Designing a helical minibinder for an Actinoplanes Mce-associated membrane protein

A surface that mixes exposed carboxylates with hydrophobic side chains poses a chemical problem: a binder must cover the nonpolar atoms without stripping water from charges it cannot pair. The site considered here, on an Mce-associated membrane protein from Actinoplanes, is such a surface, formed by a helix, neighbouring strands and loops. All structures and binding effects described are computed estimates, still to be confirmed by experiment.

The target sequence is: MRLSALLAVAVATLGGCAGTSAPPRPSLSSPAPAAAPAPVVENTGTAWPAIVGSLISYGQWLLGDPTPALADVITEPGCAGHDALTDELRSLVSTDAMVRTSPATVTSVSGSAVSRDRAVVEATVSRAAEPVVVKGHSSLSPSAKTIWLEDRAELPATVLTMTLVRSNDRWRFCEIVDKAGDPDGEAITRAL

The starting design, a 63-residue minibinder, is: MISEENMKKVSLYFALKLRKKGVKESLVKEFLREAYRIWGNLGLDAPDQVKEVRKLIEEFLKQ

The predicted pose of the binder on its target:
Amino acid sequence: MRLSALLAVAVATLGGCAGTSAPPRPSLSSPAPAAAPAPVVENTGTAWPAIVGSLISYGQWLLGDPTPALADVITEPGCAGHDALTDELRSLVSTDAMVRTSPATVTSVSGSAVSRDRAVVEATVSRAAEPVVVKGHSSLSPSAKTIWLEDRAELPATVLTMTLVRSNDRWRFCEIVDKAGDPDGEAITRAL
Amino acid sequence: MISEENMKKVSLYFALKLRKKGVKESLVKEFLREAYRIWGNLGLDAPDQVKEVRKLIEEFLKQ
Repeated sequence: MRLSALLAVAVATLGGCAGTSAPPRPSLSSPAPAAAPAPVVENTGTAWPAIVGSLISYGQWLLGDPTPALADVITEPGCAGHDALTDELRSLVSTDAMVRTSPATVTSVSGSAVSRDRAVVEATVSRAAEPVVVKGHSSLSPSAKTIWLEDRAELPATVLTMTLVRSNDRWRFCEIVDKAGDPDGEAITRAL
Repeated sequence: MISEENMKKVSLYFALKLRKKGVKESLVKEFLREAYRIWGNLGLDAPDQVKEVRKLIEEFLKQ
């Protein structure tokens, strides 16, 4: 019976152990640096430029390390912005994709609370076009290079109207609207 | 040639893009079949395979 020899070979060589005992070849084309820690979110008080900038920075970090459960850090559940961000993050996770973000530029921030728990803030946001890539790399593949899927379109300097809601003393995006360009659309994934 | 695992990820990414744009499922399945043919092409390396799939998706987005 030849089955014993086949089983011994398969058991001895199948696991990831084979790759770990030899010095690993550095992935020359691996773009995956060590995972960056989550940015601190500064979303209390009424310093709208800092609040909006902090929420956007965290959202950009999420696109680069998609975790849909963390959408509620910067968006309010039940709001259109939360639905849109969650859907985008789920799409990235399900396709093992991520965005290589560049810091957005946020200027001309002005706003006011319209109630204790609701604020409307206008800001000018711009962002470069950014690659969408397959997350990580295949360490054993001849195509260990980053797989570029497409570019996210740039966001030219755009005035966005941001509705924020406060829960547990923390502001979160409820919706983001490009009133001049697309007044009926949710713009949060464009803004990030 | 990209790996089969990565081929599936690229195909799934663009199939989801088509579905979000409201493309009929019959056309999404046709896209997947054509993308598989591109990856079966013996003369293409991985960057060229992905480039051809990006060209293909543009045709299907015009639906």

The binder initially engages mainly through its first helix. Its N6 rests on target I147, V10 and F14 on target L149, and L16 on target T95, while Y13 spans the middle of the site. Binder K9, K17 and K20 form salt bridges with target D96, E150 and E88, respectively, and R54 reaches from the third helix to target W148. Each variant is made from the running best, which is at first this design. Mutations always refer to the binder.

Against the running best, K9→Y + F14→R is predicted to give a far poorer binder. In the first helix, K9 pairs with target D96 and F14 covers target L149. The variant has no reliable pose, but removing one charge from an acidic partner and placing another beside a leucine could each be costly.

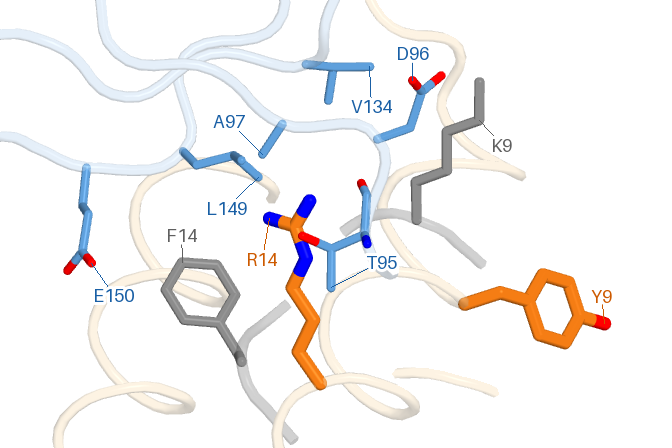
K9→Y + F14→R near target D96 and L149, with old side chains in gray, new ones in orange and target residues in blue. Throughout, dashed lines are the polar contacts of just the one model drawn; a bond that most other predictions lack is treated as absent in the text.

With N6→Q + K9→E, the modelled interaction is undermined. N6 normally lies against target I147, and the new contacts cannot be placed with confidence. Glutamate at position 9 would face target D96 with a like charge, making repulsion a plausible cause, although the longer amide at position 6 may contribute.

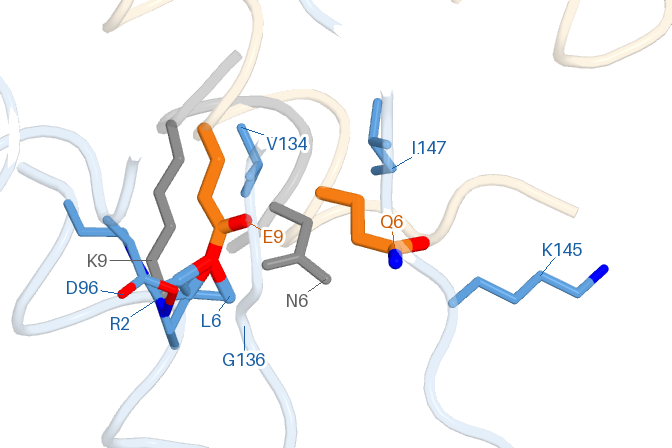
N6→Q + K9→E near target D96, V134 and I147.

The pair Y13→L + K17→R is expected to hurt binding severely. Y13 contacts target T95, A97, V132, L149 and E150, and hydrogen-bonds to that glutamate, with which K17 also pairs. No dependable pose emerges. Arginine preserves the charge, whereas leucine has neither ring nor hydroxyl, so suspicion falls more naturally on position 13.

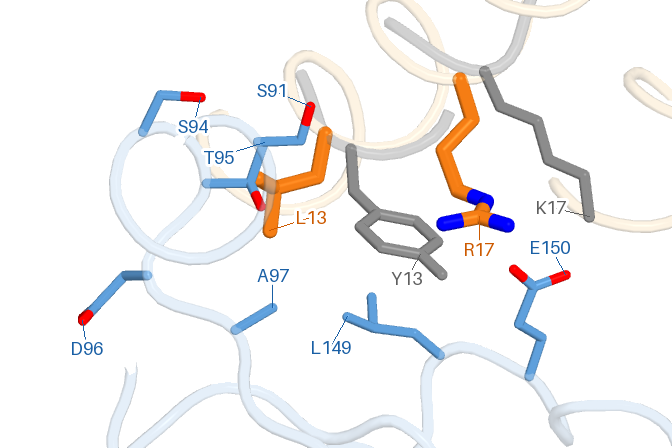
Y13→L + K17→R near target T95, L149 and E150.

Consider L42→P + V50→L, which improves predicted binding and becomes the running best. Loop position 42 makes no lasting target contact as either residue. In the third helix, V50 only grazes target I147 and W148, whereas L50 settles against I147 as the pose shifts. Closer packing or a stiffer loop could explain the gain.

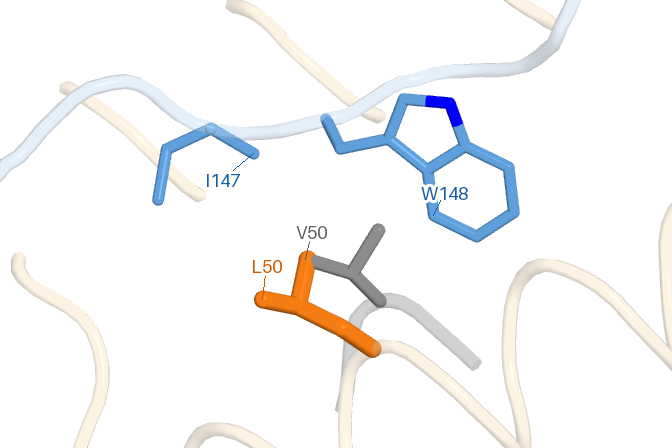
V50→L beside target I147 and W148.

For the F14→L + K17→Y variant, computed binding is far weaker than that of the running best. The mutations shrink the side chain covering target L149 and remove the charge paired with target E150. The model cannot settle on a pose, so their separate costs are unknown.

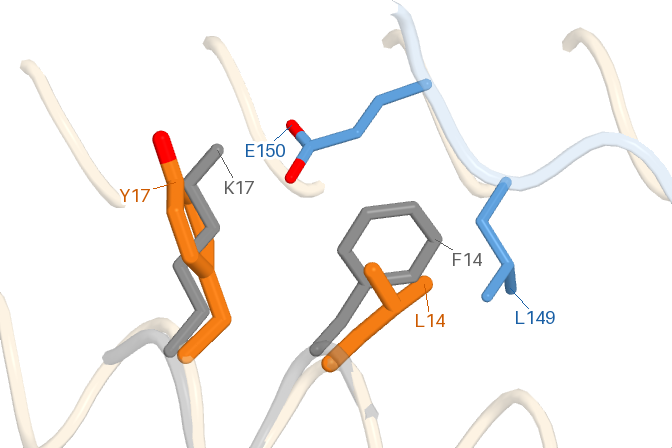
F14→L + K17→Y near target L149 and E150.

Relative to the running best, V10→Q + K20→S is predicted to leave a much poorer binder, with no trustworthy pose. Glutamine brings a polar amide to where V10 meets target L149. Serine, short and neutral, cannot reproduce the salt bridge from K20 to target E88, and may also miss its hydrogen bond to target S91.

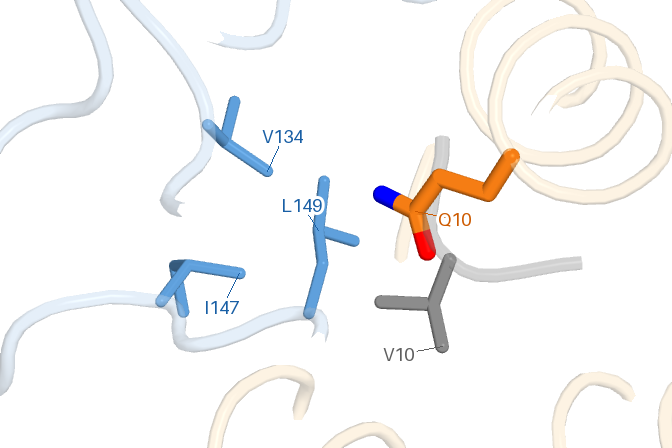
V10→Q near target V134, I147 and L149.

As a result of L12→F + F14→L, the computed interaction is greatly undermined. In the running best, first-helix L12 touches target T95 and F14 touches target L149; the variant's placement is uncertain. The exchange preserves composition, suggesting that the location of the aromatic ring matters more than overall hydrophobicity.

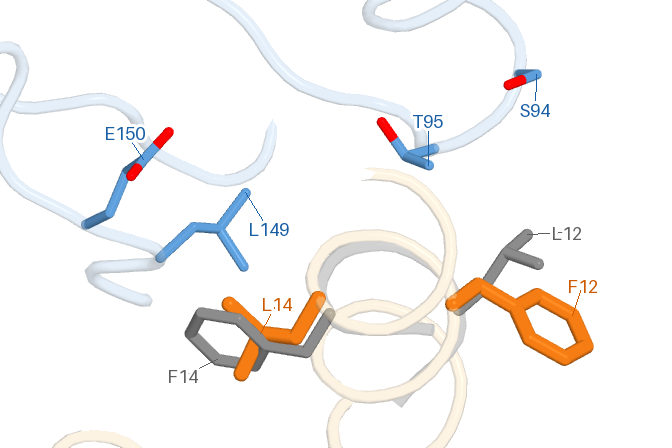
L12→F + F14→L near target T95 and L149.

In the model, K17→F + R54→M appears to hurt binding badly. K17 pairs with target E150, while R54 now lies against target W148 and hydrogen-bonds to its backbone. The variant yields no credible pose. Neither replacement side chain can donate a hydrogen bond, which may leave these target oxygens without partners.

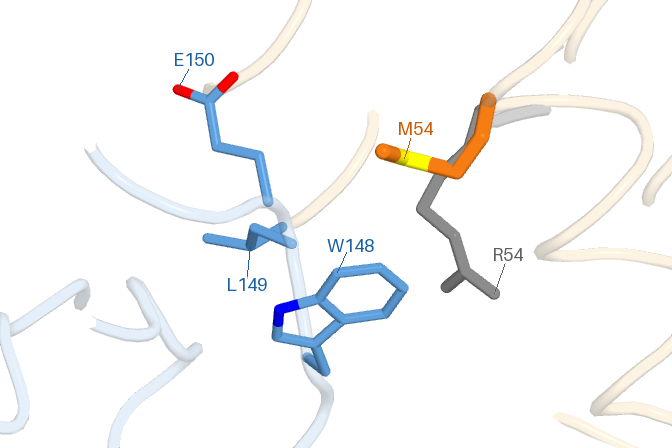
R54→M near target W148, L149 and E150.

Take K20→Y + R54→Y, which greatly worsens predicted binding and leaves the pose unresolved. Tyrosine can donate a hydrogen bond, but it lacks the charge and flexibility with which K20 reaches target E88 and R54 the backbone of target W148. Either loss could be responsible.

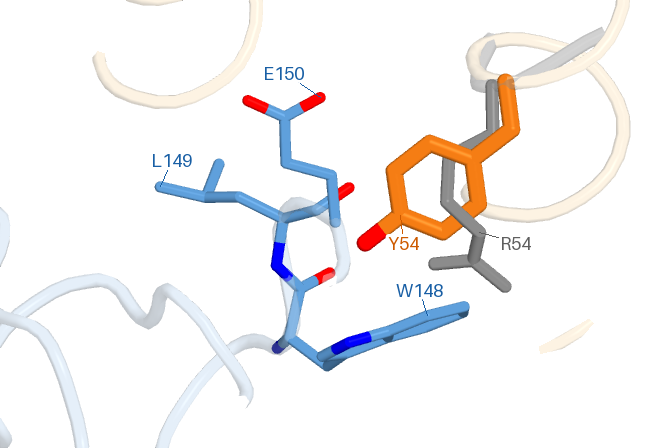
R54→Y near target W148, L149 and E150.

The V10→I + K20→R variant is computed to bind more weakly than the running best. In a shifted pose, I10 touches target I147 as well as L149, and binder K9 gains contact with target T95. R20 keeps the hydrogen bond to target S91 but loses the salt bridge to E88, a loss that may outweigh the added packing.

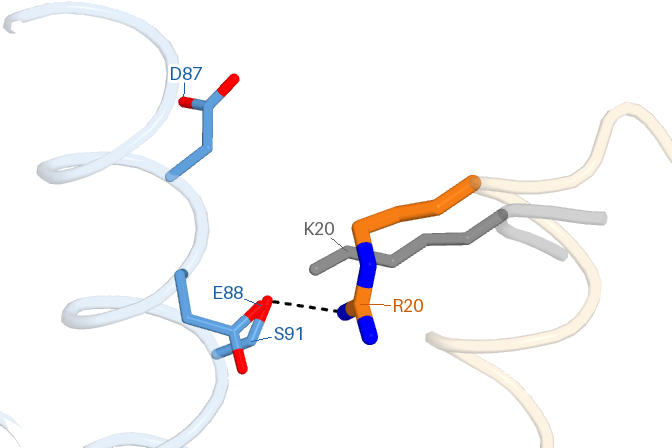
K20→R near target D87, E88 and S91.

Against the running best, I57→S is predicted to give a better binder, and it is carried forward. Neither residue at this third-helix position stays in contact with the target. The pose shifts, however: binder R54 gains a hydrogen bond to the backbone of target L149, and Y13 loses contact with target A97. The benefit is presumably indirect, perhaps through altered packing of the binder's helices.

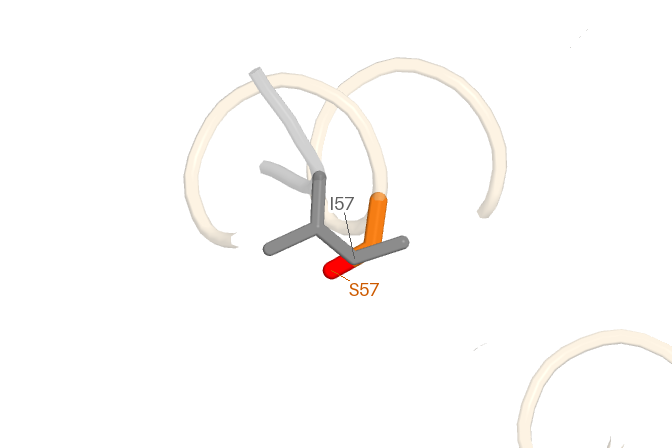
I57→S, with no target residue close enough to be drawn.

With L16→Q + K20→R, the predicted interaction is weakened. L16 by now rests on target S91; Q16 keeps that contact and adds hydrogen bonds to target S91 and S94. Yet the pose moves, binder I2 leaves target I147, and R20 again retains S91 without the bridge to E88. This recurrence suggests that lysine fits better, though arginine is never tested alone.

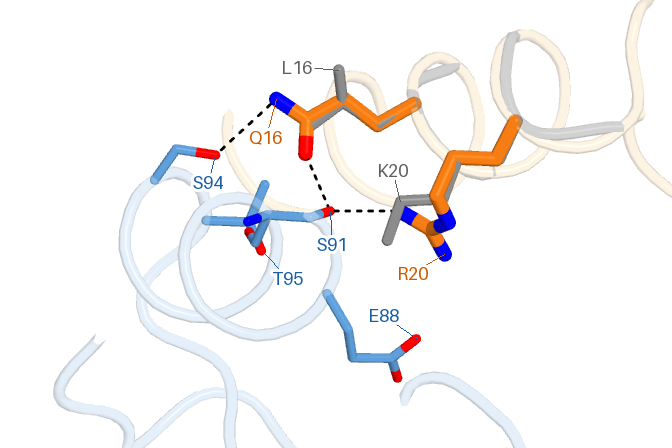
L16→Q + K20→R near target E88, S91 and S94.

The combination L50→V + L61→A is expected to help binding and becomes the running best. The restored valine contacts target I147, as the leucine did, while position 61, also in the third helix, has no persistent contact before or after. The contacts do not explain the gain, but they suggest that leucine is dispensable at position 50.

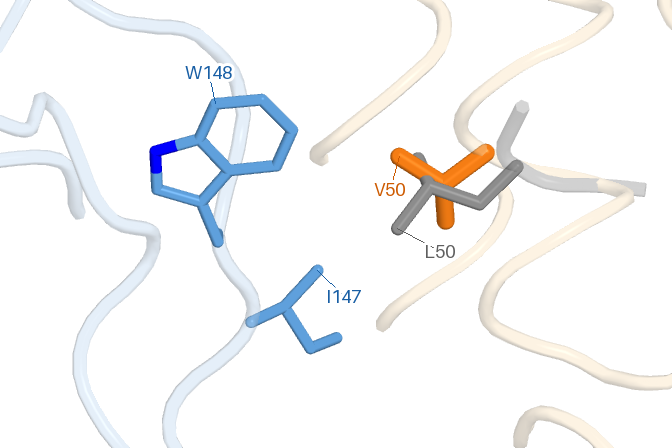
L50→V beside target I147 and W148.

Consider N6→D + S57→F, which worsens modelled binding. D6 lies against target I147 just as N6 does, and position 57 still makes no regular contact. A carboxylate beside a hydrophobic residue may be unfavorable, or renewed bulk at position 57 may undo the benefit of serine.

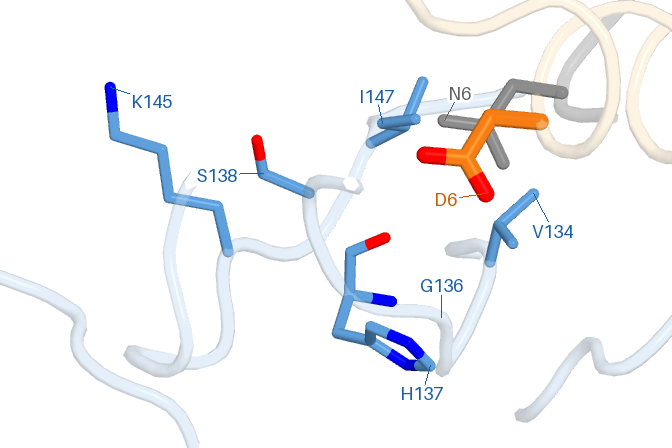
N6→D near target V134, G136 and I147.

For the M7→Q + L32→Y variant, predicted binding is stronger than that of the running best, which it replaces. These positions, in the first and second helices, have no sustained target contact in either design. Binder N6, however, gains a hydrogen bond to the backbone of target G136, an indirect effect that may account for the improvement.

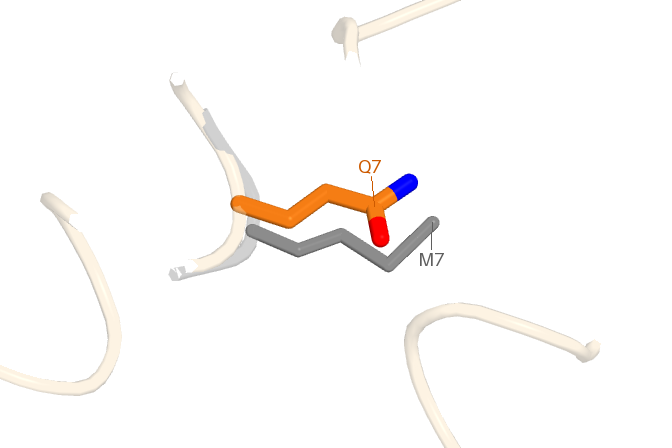
M7→Q, with no target residue close enough to be drawn.

Compared with the running best, G40→Q is predicted to leave binding essentially unchanged, and it is not retained. The pose shifts, but this second-helix position holds no target contact as either residue. Glutamine generally suits a helix better than glycine, yet no advantage is apparent here.

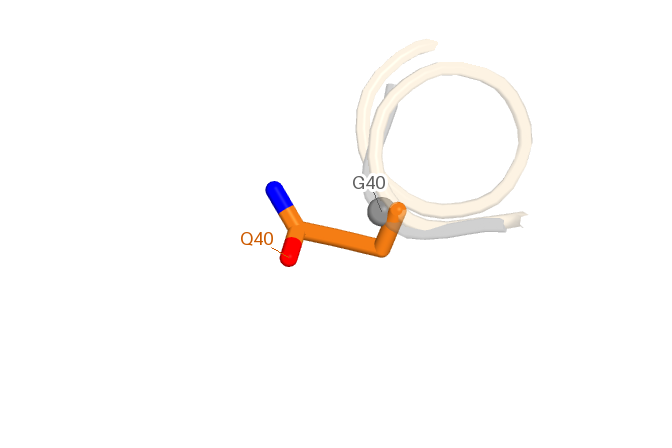
G40→Q, with no target residue close enough to be drawn.

Owing to Y13→E + L16→Y, the computed interaction is severely undermined, and no convincing pose remains. Glutamate replaces the ring spanning target T95, V132 and L149, and would bring negative charge towards target E150, the hydrogen-bond partner of Y13. Tyrosine at position 16 might also crowd target S91, where leucine fits.

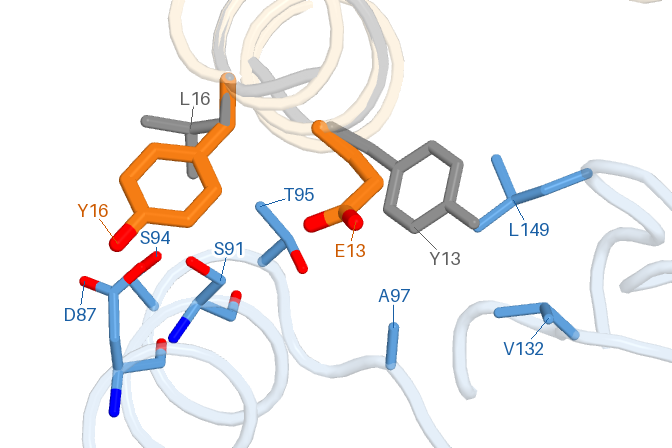
Y13→E + L16→Y near target S91, T95, V132 and L149.

The pair V28→I + D45→S appears neutral for predicted binding, so the running best stands. Position 28, in the second helix, and position 45, in a loop, form no stable target contact before or after mutation, consistent with the lack of effect.

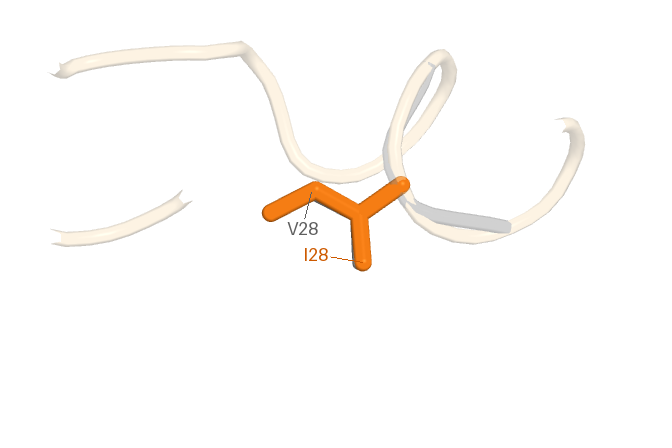
V28→I, with no target residue close enough to be drawn.

The best design overall is therefore the M7→Q + L32→Y variant, which also inherits L42→P, I57→S and L61→A. It has a confidently modelled interface and is predicted to bind far better than the starting design, although none of these five mutated residues is in steady contact with the target.

Its sequence is: MISEENQKKVSLYFALKLRKKGVKESLVKEFYREAYRIWGNPGLDAPDQVKEVRKLSEEFAKQ

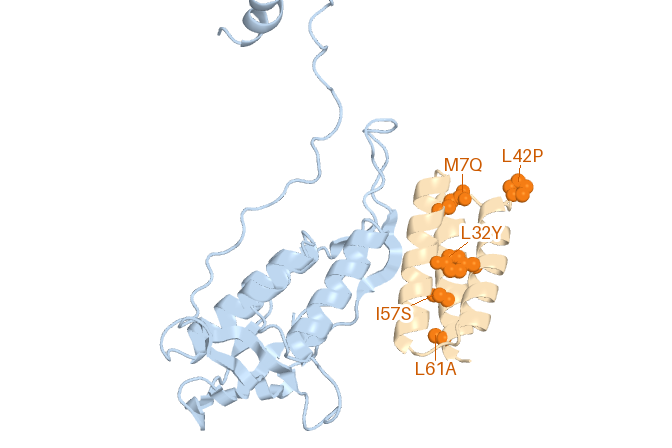
The final complex, with the target in pale blue, the binder in pale orange and side chains that differ from the start as orange spheres.

The predictions favor a first helix with a hydrophobic centre bordered by lysines. Binder Y13 supplies a ring for target T95, V132 and L149 and a hydroxyl for E150, while V10 and F14 cover L149. Binder L12 and L16 rest on the target helix at T95 and S91. Binder K9, K17 and K20 pair with target D96, E150 and E88. A neutral amide at binder position 6 reaches the backbone of target G136, a valine at 50 suffices against target I147, and an arginine at 54 hydrogen-bonds to the backbone of target L149.

The predictions disfavor acidic residues at binder positions 6, 9 and 13, loss of the rings at 13 and 14, and replacement of the interfacial lysines or R54, even where arginine substitutes for lysine. These cautions all derive from paired mutations, so individual costs remain inferred. What they favor is preserving this binding face while adjusting the scaffold around it, as with the small polar residue at position 57.